# Side-chain substitutions in a minibinder against a SiaC family protein

The target was a bacterial SiaC family regulatory phosphoprotein domain-containing protein.

Target sequence: MENLYVAATKSSPEINFDCKNNILEIKGESYPENTAKFYTPVISWLNEYVDALDAEQVTVNIELIYFNSSSSKVLLDIFDIFDELAGQGKQITLNWIFDVENENVEEAGEEFQEDFESLTFNLVPKEED

Starting binder sequence: MSDERRRYRRKYRRILIWFLRRLRLIRRAGQNPAEPFYAELPEVLAVMDAEEQEIYRALMRRYLQ

Here is the predicted structure of the unmutated complex.
């Protein structure tokens, strides 16, 4: 299978899924005009990826400045996919990367973290000098 | 008793937890909880399968009175 790249727009995040190095990244803002249309190919790719996955380790990096309710539901679906893999013994590390001044995103990450028993869900404050 | 029932219960629990969290946030903002849920309903349903939509609508009936 091939990597998935979707360039960011003002209202939709960059998707950079590298299936060769097993590093999956989502970055930007998520309030697409049509959330289902934007995320359908992302979810389809992820389902194919997990079916074909041979590697023991996957890193998932999520760095969102803002996301709306429909995007939060899609994020829940994405995290469920990886929580299931983690429950099967795969070493999945999910990093929720946030600006410490962004209280809404930090709080959302804390709430997501509580929902998943098997998935390693790290809250990662962005570093600054 | 089956993997299908277990998958449904997991799906139900995920939607319920997500729904209650959103309800809590809306109530803290002092808004009438029904209005934001109905306003976003088409967009939220569009990212759900039929089973999830049924669960969500049932939760709305139960909690938004």
């Amino acid at each position: 299978m091939e990597n998935l790249y979707v360039a960011a727009t003002k209202s939709s995040p960059e998707i950079n899924f590298d299936c060769k190095n097993n590093i999956l990244e989502i970055k930007g803002e998520s309030y697409p005009e049509n959330t289902a249309k934007f995320y359908t190919p992302v979810i389809s790719w992820l389902n194919e990826y997990v079916d074909a996955l041979d590697a023991e380790q996957v890193t998932v990096n999520i760095e969102l400045i803002y996301f709306n309710s429909s995007s939060s539901k899609v994020l829940l679906d994405i995290f469920d996919i990886f929580d299931e893999l983690a429950g099967q013994g795969k070493q999945i590390t999910l990093n929720w990367i946030f600006d410490v001044e962004n209280e809404n995103v930090e709080e959302a990450g804390e709430e997501f973290q509580e929902d998943f028993e098997s998935l390693t869900f790290n809250l990662v404050p962005k570093e600054e000098d | 008793m089956s993997d299908e029932r277990r998958r449904y219960r997991r799906k139900y629990r995920r939607i319920l937890i997500w729904f209650l969290r959103r309800l809590r946030l809306i109530r803290r903002a002092g808004q009438n909880p029904a209005e934001p849920f109905y306003a976003e309903l088409p967009e939220v349903l569009a990212v759900m399968d039929a089973e999830e939509q049924e669960i969500y609508r049932a939760l709305m009936r139960r909690y938004l009175q």

All structures and outcomes described here were computed by a predictive model rather than measured, and real binding may differ.

## The helices facing target Ser69 to Leu76

The first design combined I15N and R28P, both in binder helix 1, and was predicted to bind far worse than the starting sequence. Ile15 had rested against target Lys73, while Arg28 had only grazed target Glu107. The variant could not be placed reliably on the target. Either the loss of a nonpolar contact or the strain of a proline within a helix could have been responsible, and the starting design remained the incumbent.

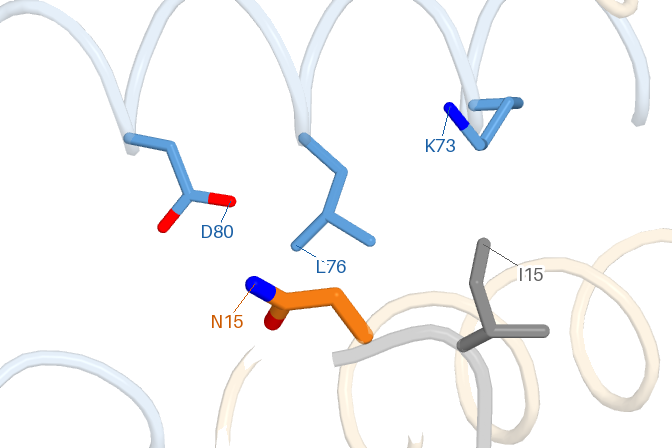
I15N laid onto the earlier pose, with the old side chain in gray, the new one in orange, and target Lys73, Leu76 and Asp80 in blue. Only one of the repeated predictions is pictured each time, with dashes for its possible hydrogen bonds; some don't hold up in repeat predictions, and the text doesn't count them.

R22Q in helix 1, together with P36A in helix 2, was predicted to stabilize the complex greatly. Gln22 stayed against target Ser69 but lacked the arginine's hydrogen bond, and binder Val44 gained a contact with target Ser70. Position 36 had no persistent partner before or after. Alanine may have suited the helix better than proline, or removing a positive charge may have helped near target Lys73, but the effects were not separated. Both substitutions were carried forward.

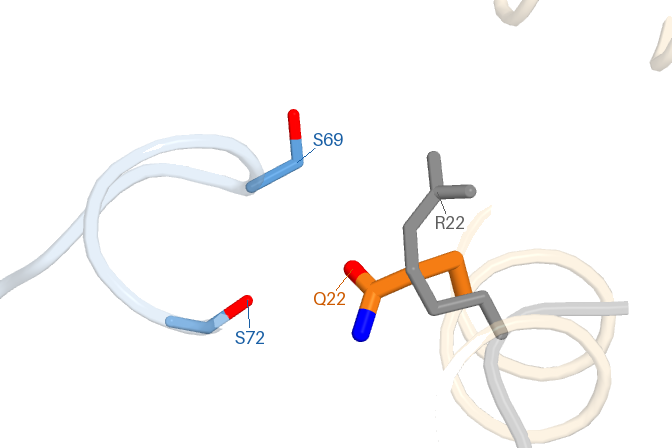
R22Q beside target Ser69 and Ser72.

The next design carried W18R in helix 1 and V47A in helix 2, and its predicted binding was far worse. Trp18 had lain across target Ser69, Ser72, Lys73 and Leu76, with a hydrogen bond to Ser72. Val47 had fitted among target Thr35, Ala36, Lys73 and Val74. No dependable binding mode emerged, plausibly because both helices lost nonpolar surface at once, and the pair was discarded.

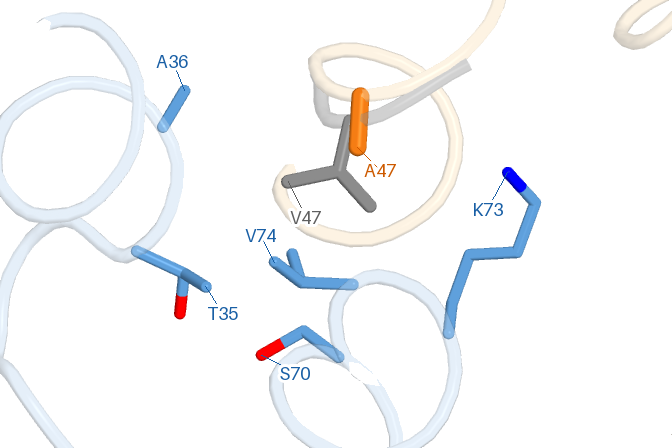
V47A overlaid on the earlier pose, among target Thr35, Ala36, Ser70, Lys73 and Val74.

Pairing I15R with M48E, in the loop after helix 2, was predicted to destabilize the complex severely. Binder Ile15 and Met48 had both leaned on target Lys73, and the variant's position on the target was uncertain. Lysine has a long hydrocarbon stem beneath its charged tip, which may explain why nonpolar neighbours suited it better than this charged pair. Neither substitution was kept.

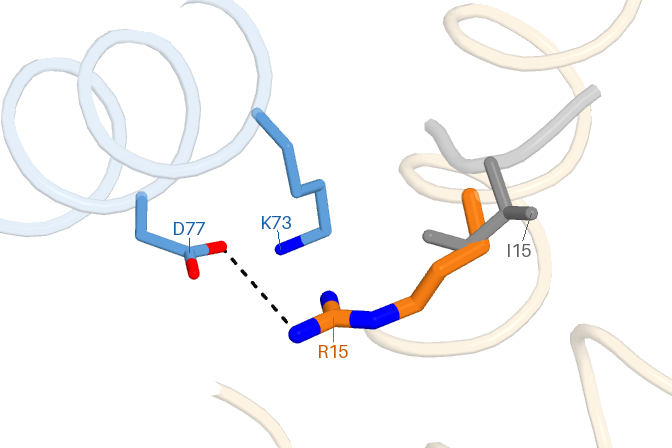
I15R near target Lys73 and Asp77.

With W18Q alone, the design was predicted to bind far worse than the incumbent. Gln18 still touched target Ser72 and Lys73 and formed a hydrogen bond to the Ser69 backbone, but it no longer reached Leu76 or hydrogen-bonded to Ser72. Binder Arg14 also lost its packing against target Leu76 and Asp80. A smaller polar group apparently could not replace the broad indole ring, so Trp18 stayed.

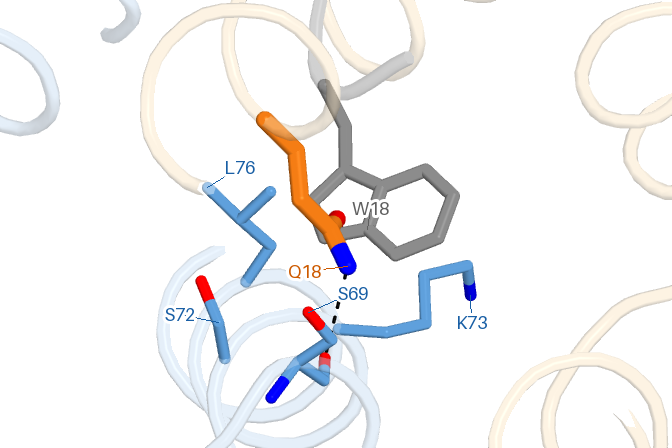
W18Q with target Ser69, Ser72, Lys73 and Leu76.

## Helix 1 along the target's acidic surface

R28H in helix 1 and L41E in helix 2 were together predicted to stabilize the complex. Arg28 had formed a salt bridge with target Glu107 in the incumbent, whereas His28 made no lasting contact, and neither residue at position 41 engaged the target. Binder Val47 gained a backbone hydrogen bond to target Lys73, while binder Arg14 lost contact with target Leu76. These changes did not clearly explain the gain. The design became the incumbent.

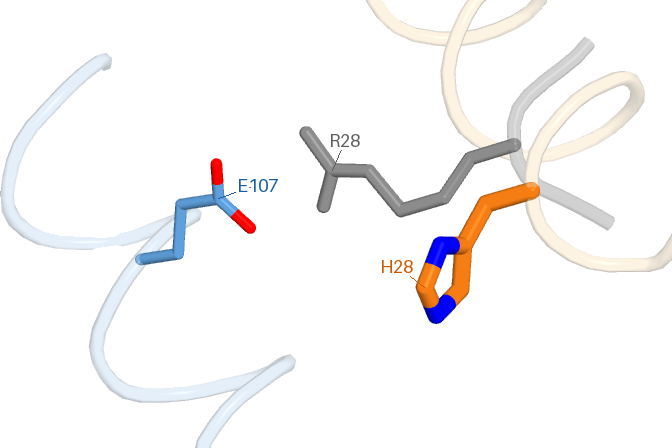
R28H next to target Glu107.

The helix 1 substitution R14Y gave a design that was predicted to bind worse. Arg14 had formed salt bridges with target Asp80 and Asp83, donated a hydrogen bond to the backbone of Asp115 and rested on Phe116. Tyr14 lay against target Asp80 and Phe116 and hydrogen-bonded to Asp80, but binder Ile15 lost its contact with target Lys73. The ring seemingly offered too little in exchange for the salt bridges, and it was not adopted.

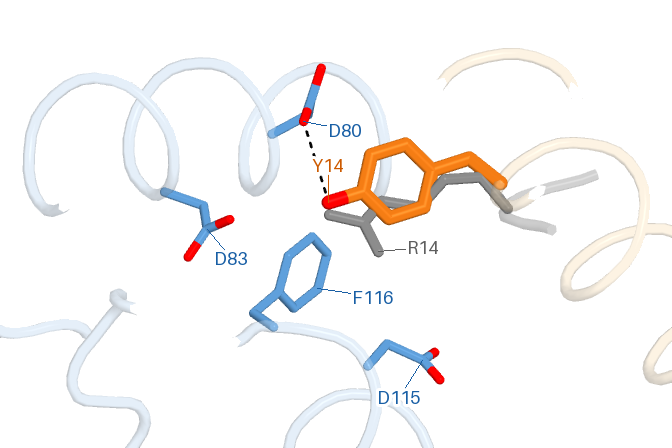
R14Y among target Asp80, Asp83, Asp115 and Phe116.

Predicted binding was essentially unchanged when R9M and I15V were introduced together in helix 1. Position 9 had no regular contact with the target as either arginine or methionine. The shorter Val15 only brushed target Lys73, and the backbone hydrogen bond from binder Val47 to that lysine disappeared. A smaller nonpolar residue thus seemed tolerable at position 15, at least in this pairing, but the incumbent was retained.

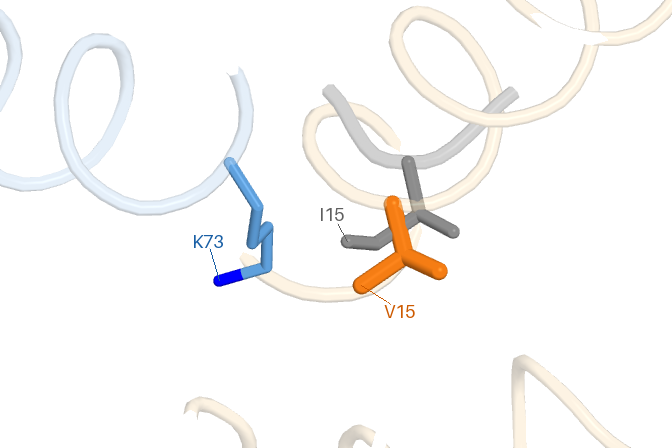
I15V beside target Lys73.

## Charged positions on the three binder helices

A design bearing E43D in helix 2 and E52R in helix 3 was predicted to bind far worse. Asp43 preserved the hydrogen bonds to target Thr35 and added one to Ser70. Glu52 had formed a salt bridge with target Lys73, despite lying near the like-charged Asp77, whereas Arg52 put a positive charge beside that lysine. The charge reversal was the likelier cause, although it was not tested alone. Both glutamates stayed.

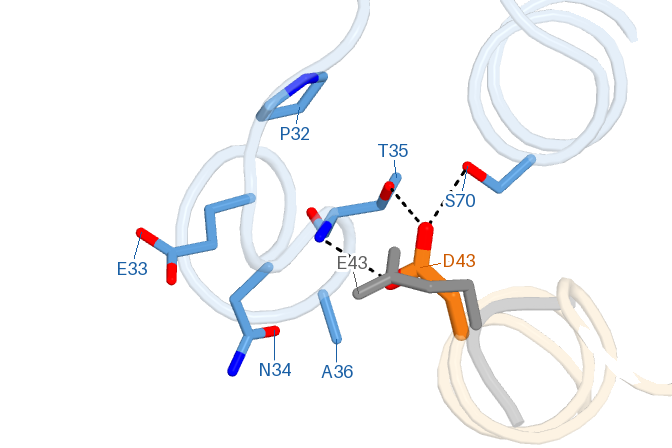
E43D with target Pro32 through Ala36 and Ser70.

R13V in helix 1, combined with E40R in helix 2, was predicted to destabilize the complex strongly. Arg13 had made only glancing contact with target Asp115, while Glu40 had hydrogen-bonded to target Ser69. The modelled arrangement was too uncertain to reveal new contacts. Loss of the serine interaction, or extra positive charge on an already basic binder, may have contributed, and the pair was dropped.

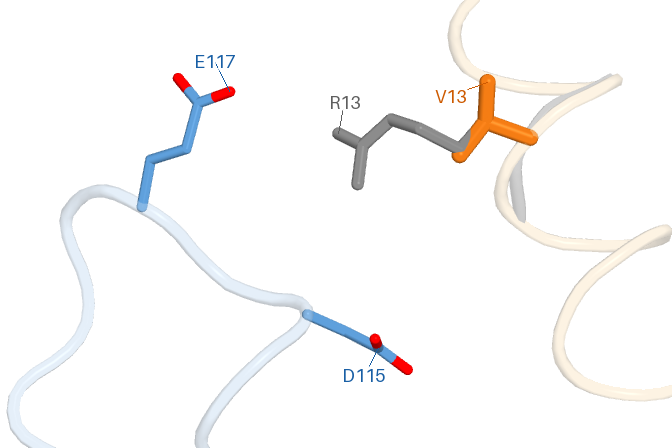
R13V superimposed on the earlier pose, near target Asp115 and Glu117.

The R9L design was predicted to bind about as well as the incumbent. Like the arginine and methionine tried there before, Leu9 had no consistent partner on the target. Binder Arg21 lost its hydrogen bond to the backbone of target Asn104 without evident cost. Position 9 appeared to matter little to recognition, and the substitution was not carried forward.

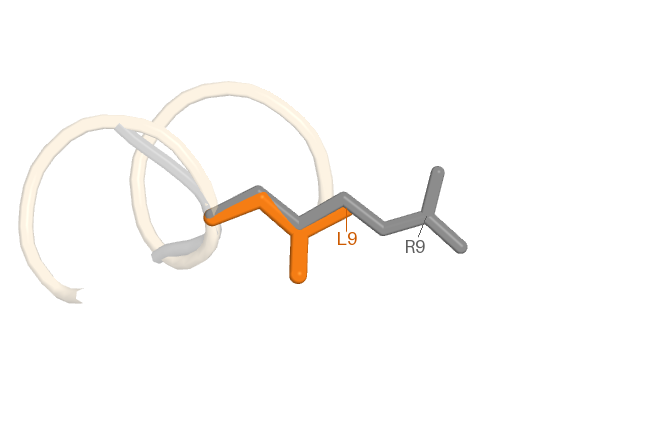
R9L, with no target residue close enough to be drawn.

## The surroundings of target Lys73

Combining W18R with E43A led to far worse predicted binding. The substitutions removed the indole that had covered target Ser69, Ser72, Lys73 and Leu76, as well as the carboxylate that had held the side chain and backbone of target Thr35. The variant found no well-defined placement and was set aside. Given the W18Q result, losing tryptophan could have sufficed, so the cost of E43A remained unknown.

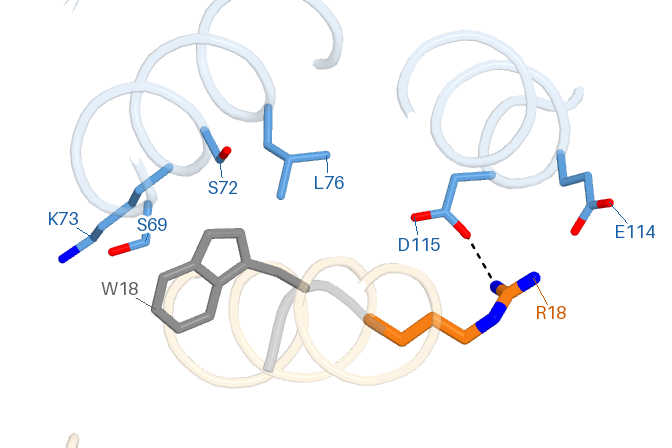
W18R with target Ser69, Ser72, Lys73, Leu76, Glu114 and Asp115.

On its own, the loop substitution M48R was predicted to destabilize the complex greatly. Arg48 still touched target Lys73 and added a hydrogen bond to Ser69, but the binder shifted. Its Arg14 lost contacts with target Asp83, Asp115 and Phe116, while its Arg10 and Arg13 formed salt bridges with target Asp115 and Glu114, respectively. A positive charge beside the lysine probably disfavored the original arrangement, and Met48 was retained.

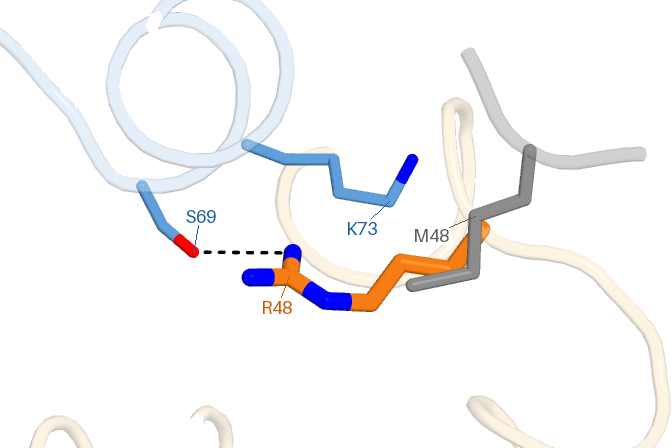
M48R beside target Ser69 and Lys73.

The design with R21M in helix 1 and E52A in helix 3 was predicted to bind far worse. Arg21 had formed a salt bridge with target Glu111, touched Ala108 and hydrogen-bonded to the Asn104 backbone. Met21 offered only packing, against target Glu111 and Phe112. Ala52 gave up the salt bridge to target Lys73, which also lost its contact with binder Ile15. Since each substitution removed a charge pair, either could have been costly, and neither was kept.

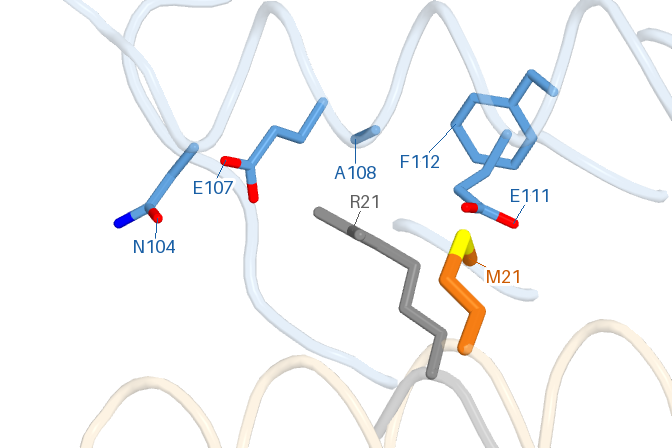
R21M among target Asn104, Glu107, Ala108, Glu111 and Phe112.

## The flanks near target Phe116, Glu111 and Thr35

R14W, made alone, was predicted to stabilize the complex. Trp14 surrendered the arginine's salt bridges to target Asp80 and Asp83, but spread over Leu76, Asp80, Asp115 and Phe116 and hydrogen-bonded to Asp80. Binder Arg13 took over the hydrogen bond to the backbone of target Asp115. Tyrosine had not packed against target Leu76 or Asp115, which suggested that only the larger ring covered enough surface to repay the lost charge pairs. This design became the incumbent.

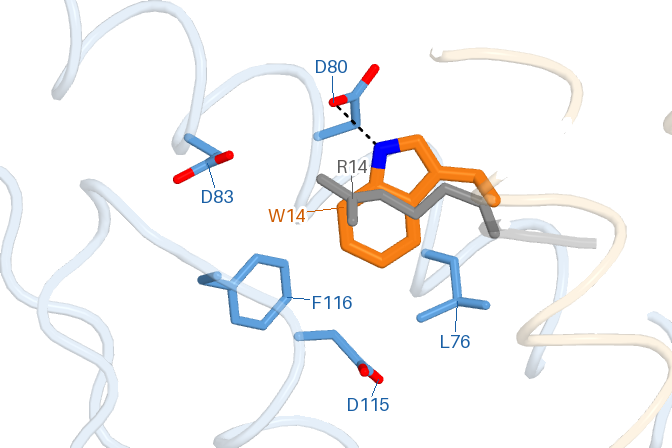
R14W with target Leu76, Asp80, Asp83, Asp115 and Phe116.

Introducing R24S in helix 1 with A46V in helix 2 made predicted binding far worse. Arg24 had formed salt bridges with target Glu107 and Glu111, whereas Ser24 engaged neither. Position 46 merely skimmed target Ala36 as either residue. The binder moved, and its Trp14 lost both packing and hydrogen bonding to target Asp80. The arginine may therefore have held helix 1 in register, although an effect of the valine could not be excluded. The incumbent stood.

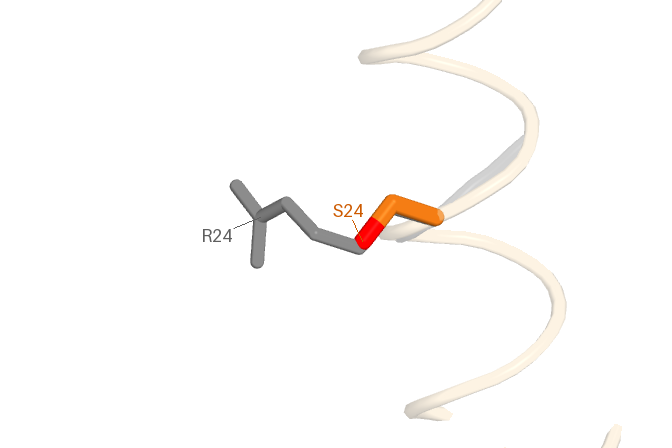
R24S, with the old binder laid onto the new pose and no target residue near enough to be drawn.

In helix 2, E43A and V47A together were predicted to destabilize the complex severely. Glu43 had hydrogen-bonded to target Thr35, and Val47 had nestled between that threonine and target Ala36, Lys73 and Val74. No trustworthy arrangement of the complex was obtained. The alanines presumably left helix 2 with too little grip on this patch, though their separate costs were unresolved, and both were rejected.

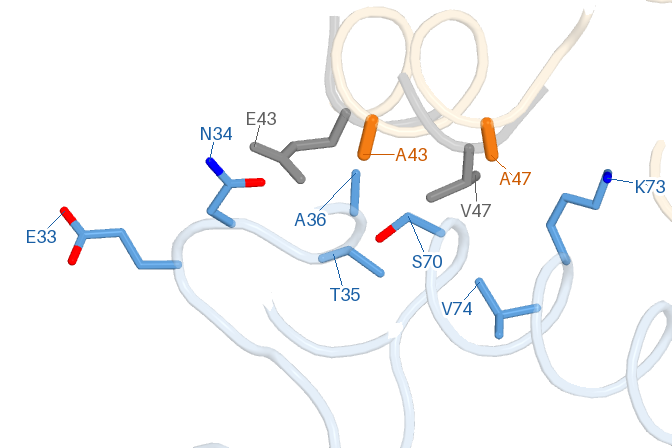
V47A and E43A laid onto the earlier pose, with target Glu33 through Ala36, Ser70, Lys73 and Val74.

A design joining I15V to M48E was predicted to bind far worse than the incumbent. Both original side chains had contacted target Lys73, and the variant could not be positioned with any certainty. Because Val15 had been tolerated in an earlier pairing, Glu48 was the more probable cause. Even a charge complementary to the lysine seemed a poor replacement for methionine's nonpolar packing, and the incumbent was unchanged.

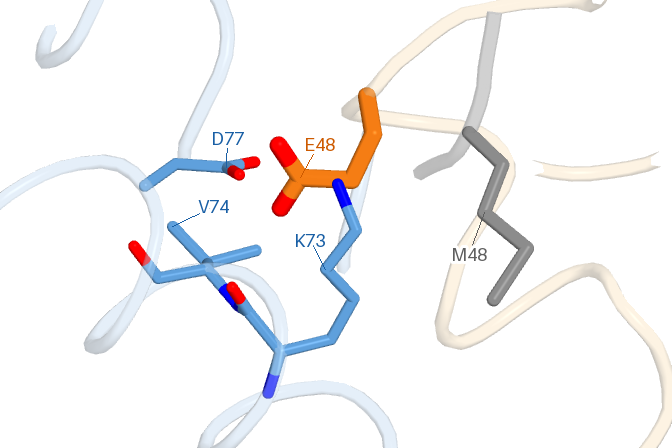
M48E overlaid on the earlier pose, near target Lys73, Val74 and Asp77.

## The interface as a whole

The best design overall carried R14W, R22Q, R28H, P36A and L41E, and it was predicted to bind far better than the start, with a confidently modelled interface.

Final binder sequence: MSDERRRYRRKYRWILIWFLRQLRLIRHAGQNPAEAFYAEEPEVLAVMDAEEQEIYRALMRRYLQ

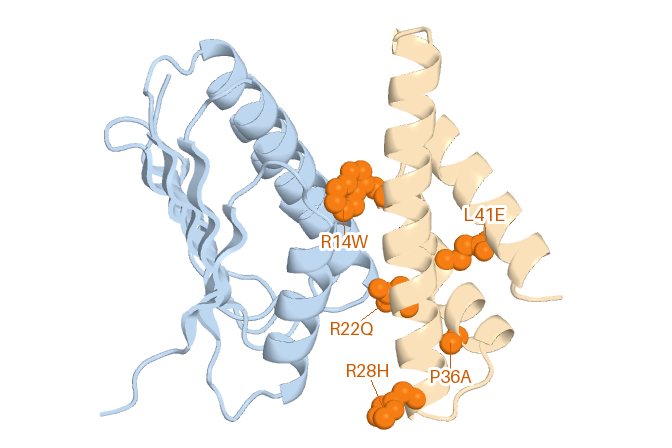
The final complex, with the target in pale blue, the binder in pale orange and the side chains that differ from the start as orange spheres.

The predictions favored a binder that surrounded target Lys73 with nonpolar side chains and offered it a countercharge. Binder Trp18 and Met48 had the most direct support, since replacing either alone was very costly. Paired substitutions pointed to valine at binder position 47 and glutamate at 52, with isoleucine or valine acceptable at 15. At position 14, tryptophan spanning target Leu76 and Phe116 was preferred to arginine, and arginine to tyrosine.

Around this core, the favored designs kept binder Arg21 and Arg24 opposite the target's Glu107 and Glu111 patch, and binder Glu40 and Glu43 as hydrogen-bond partners for target Ser69 and Thr35, although these positions were only varied in pairs. Binder Arg10 faced target Asp80, Asp83 and Glu84 but was never varied, while position 9 was permissive. Gln22 with Ala36, and His28 with Glu41, were favored as pairs in the binder. The predictions argued against a charge at binder position 48, a smaller polar residue at 18 and, less directly, against a positive residue at 40 or 52, a polar one at 15, or proline within helix 1.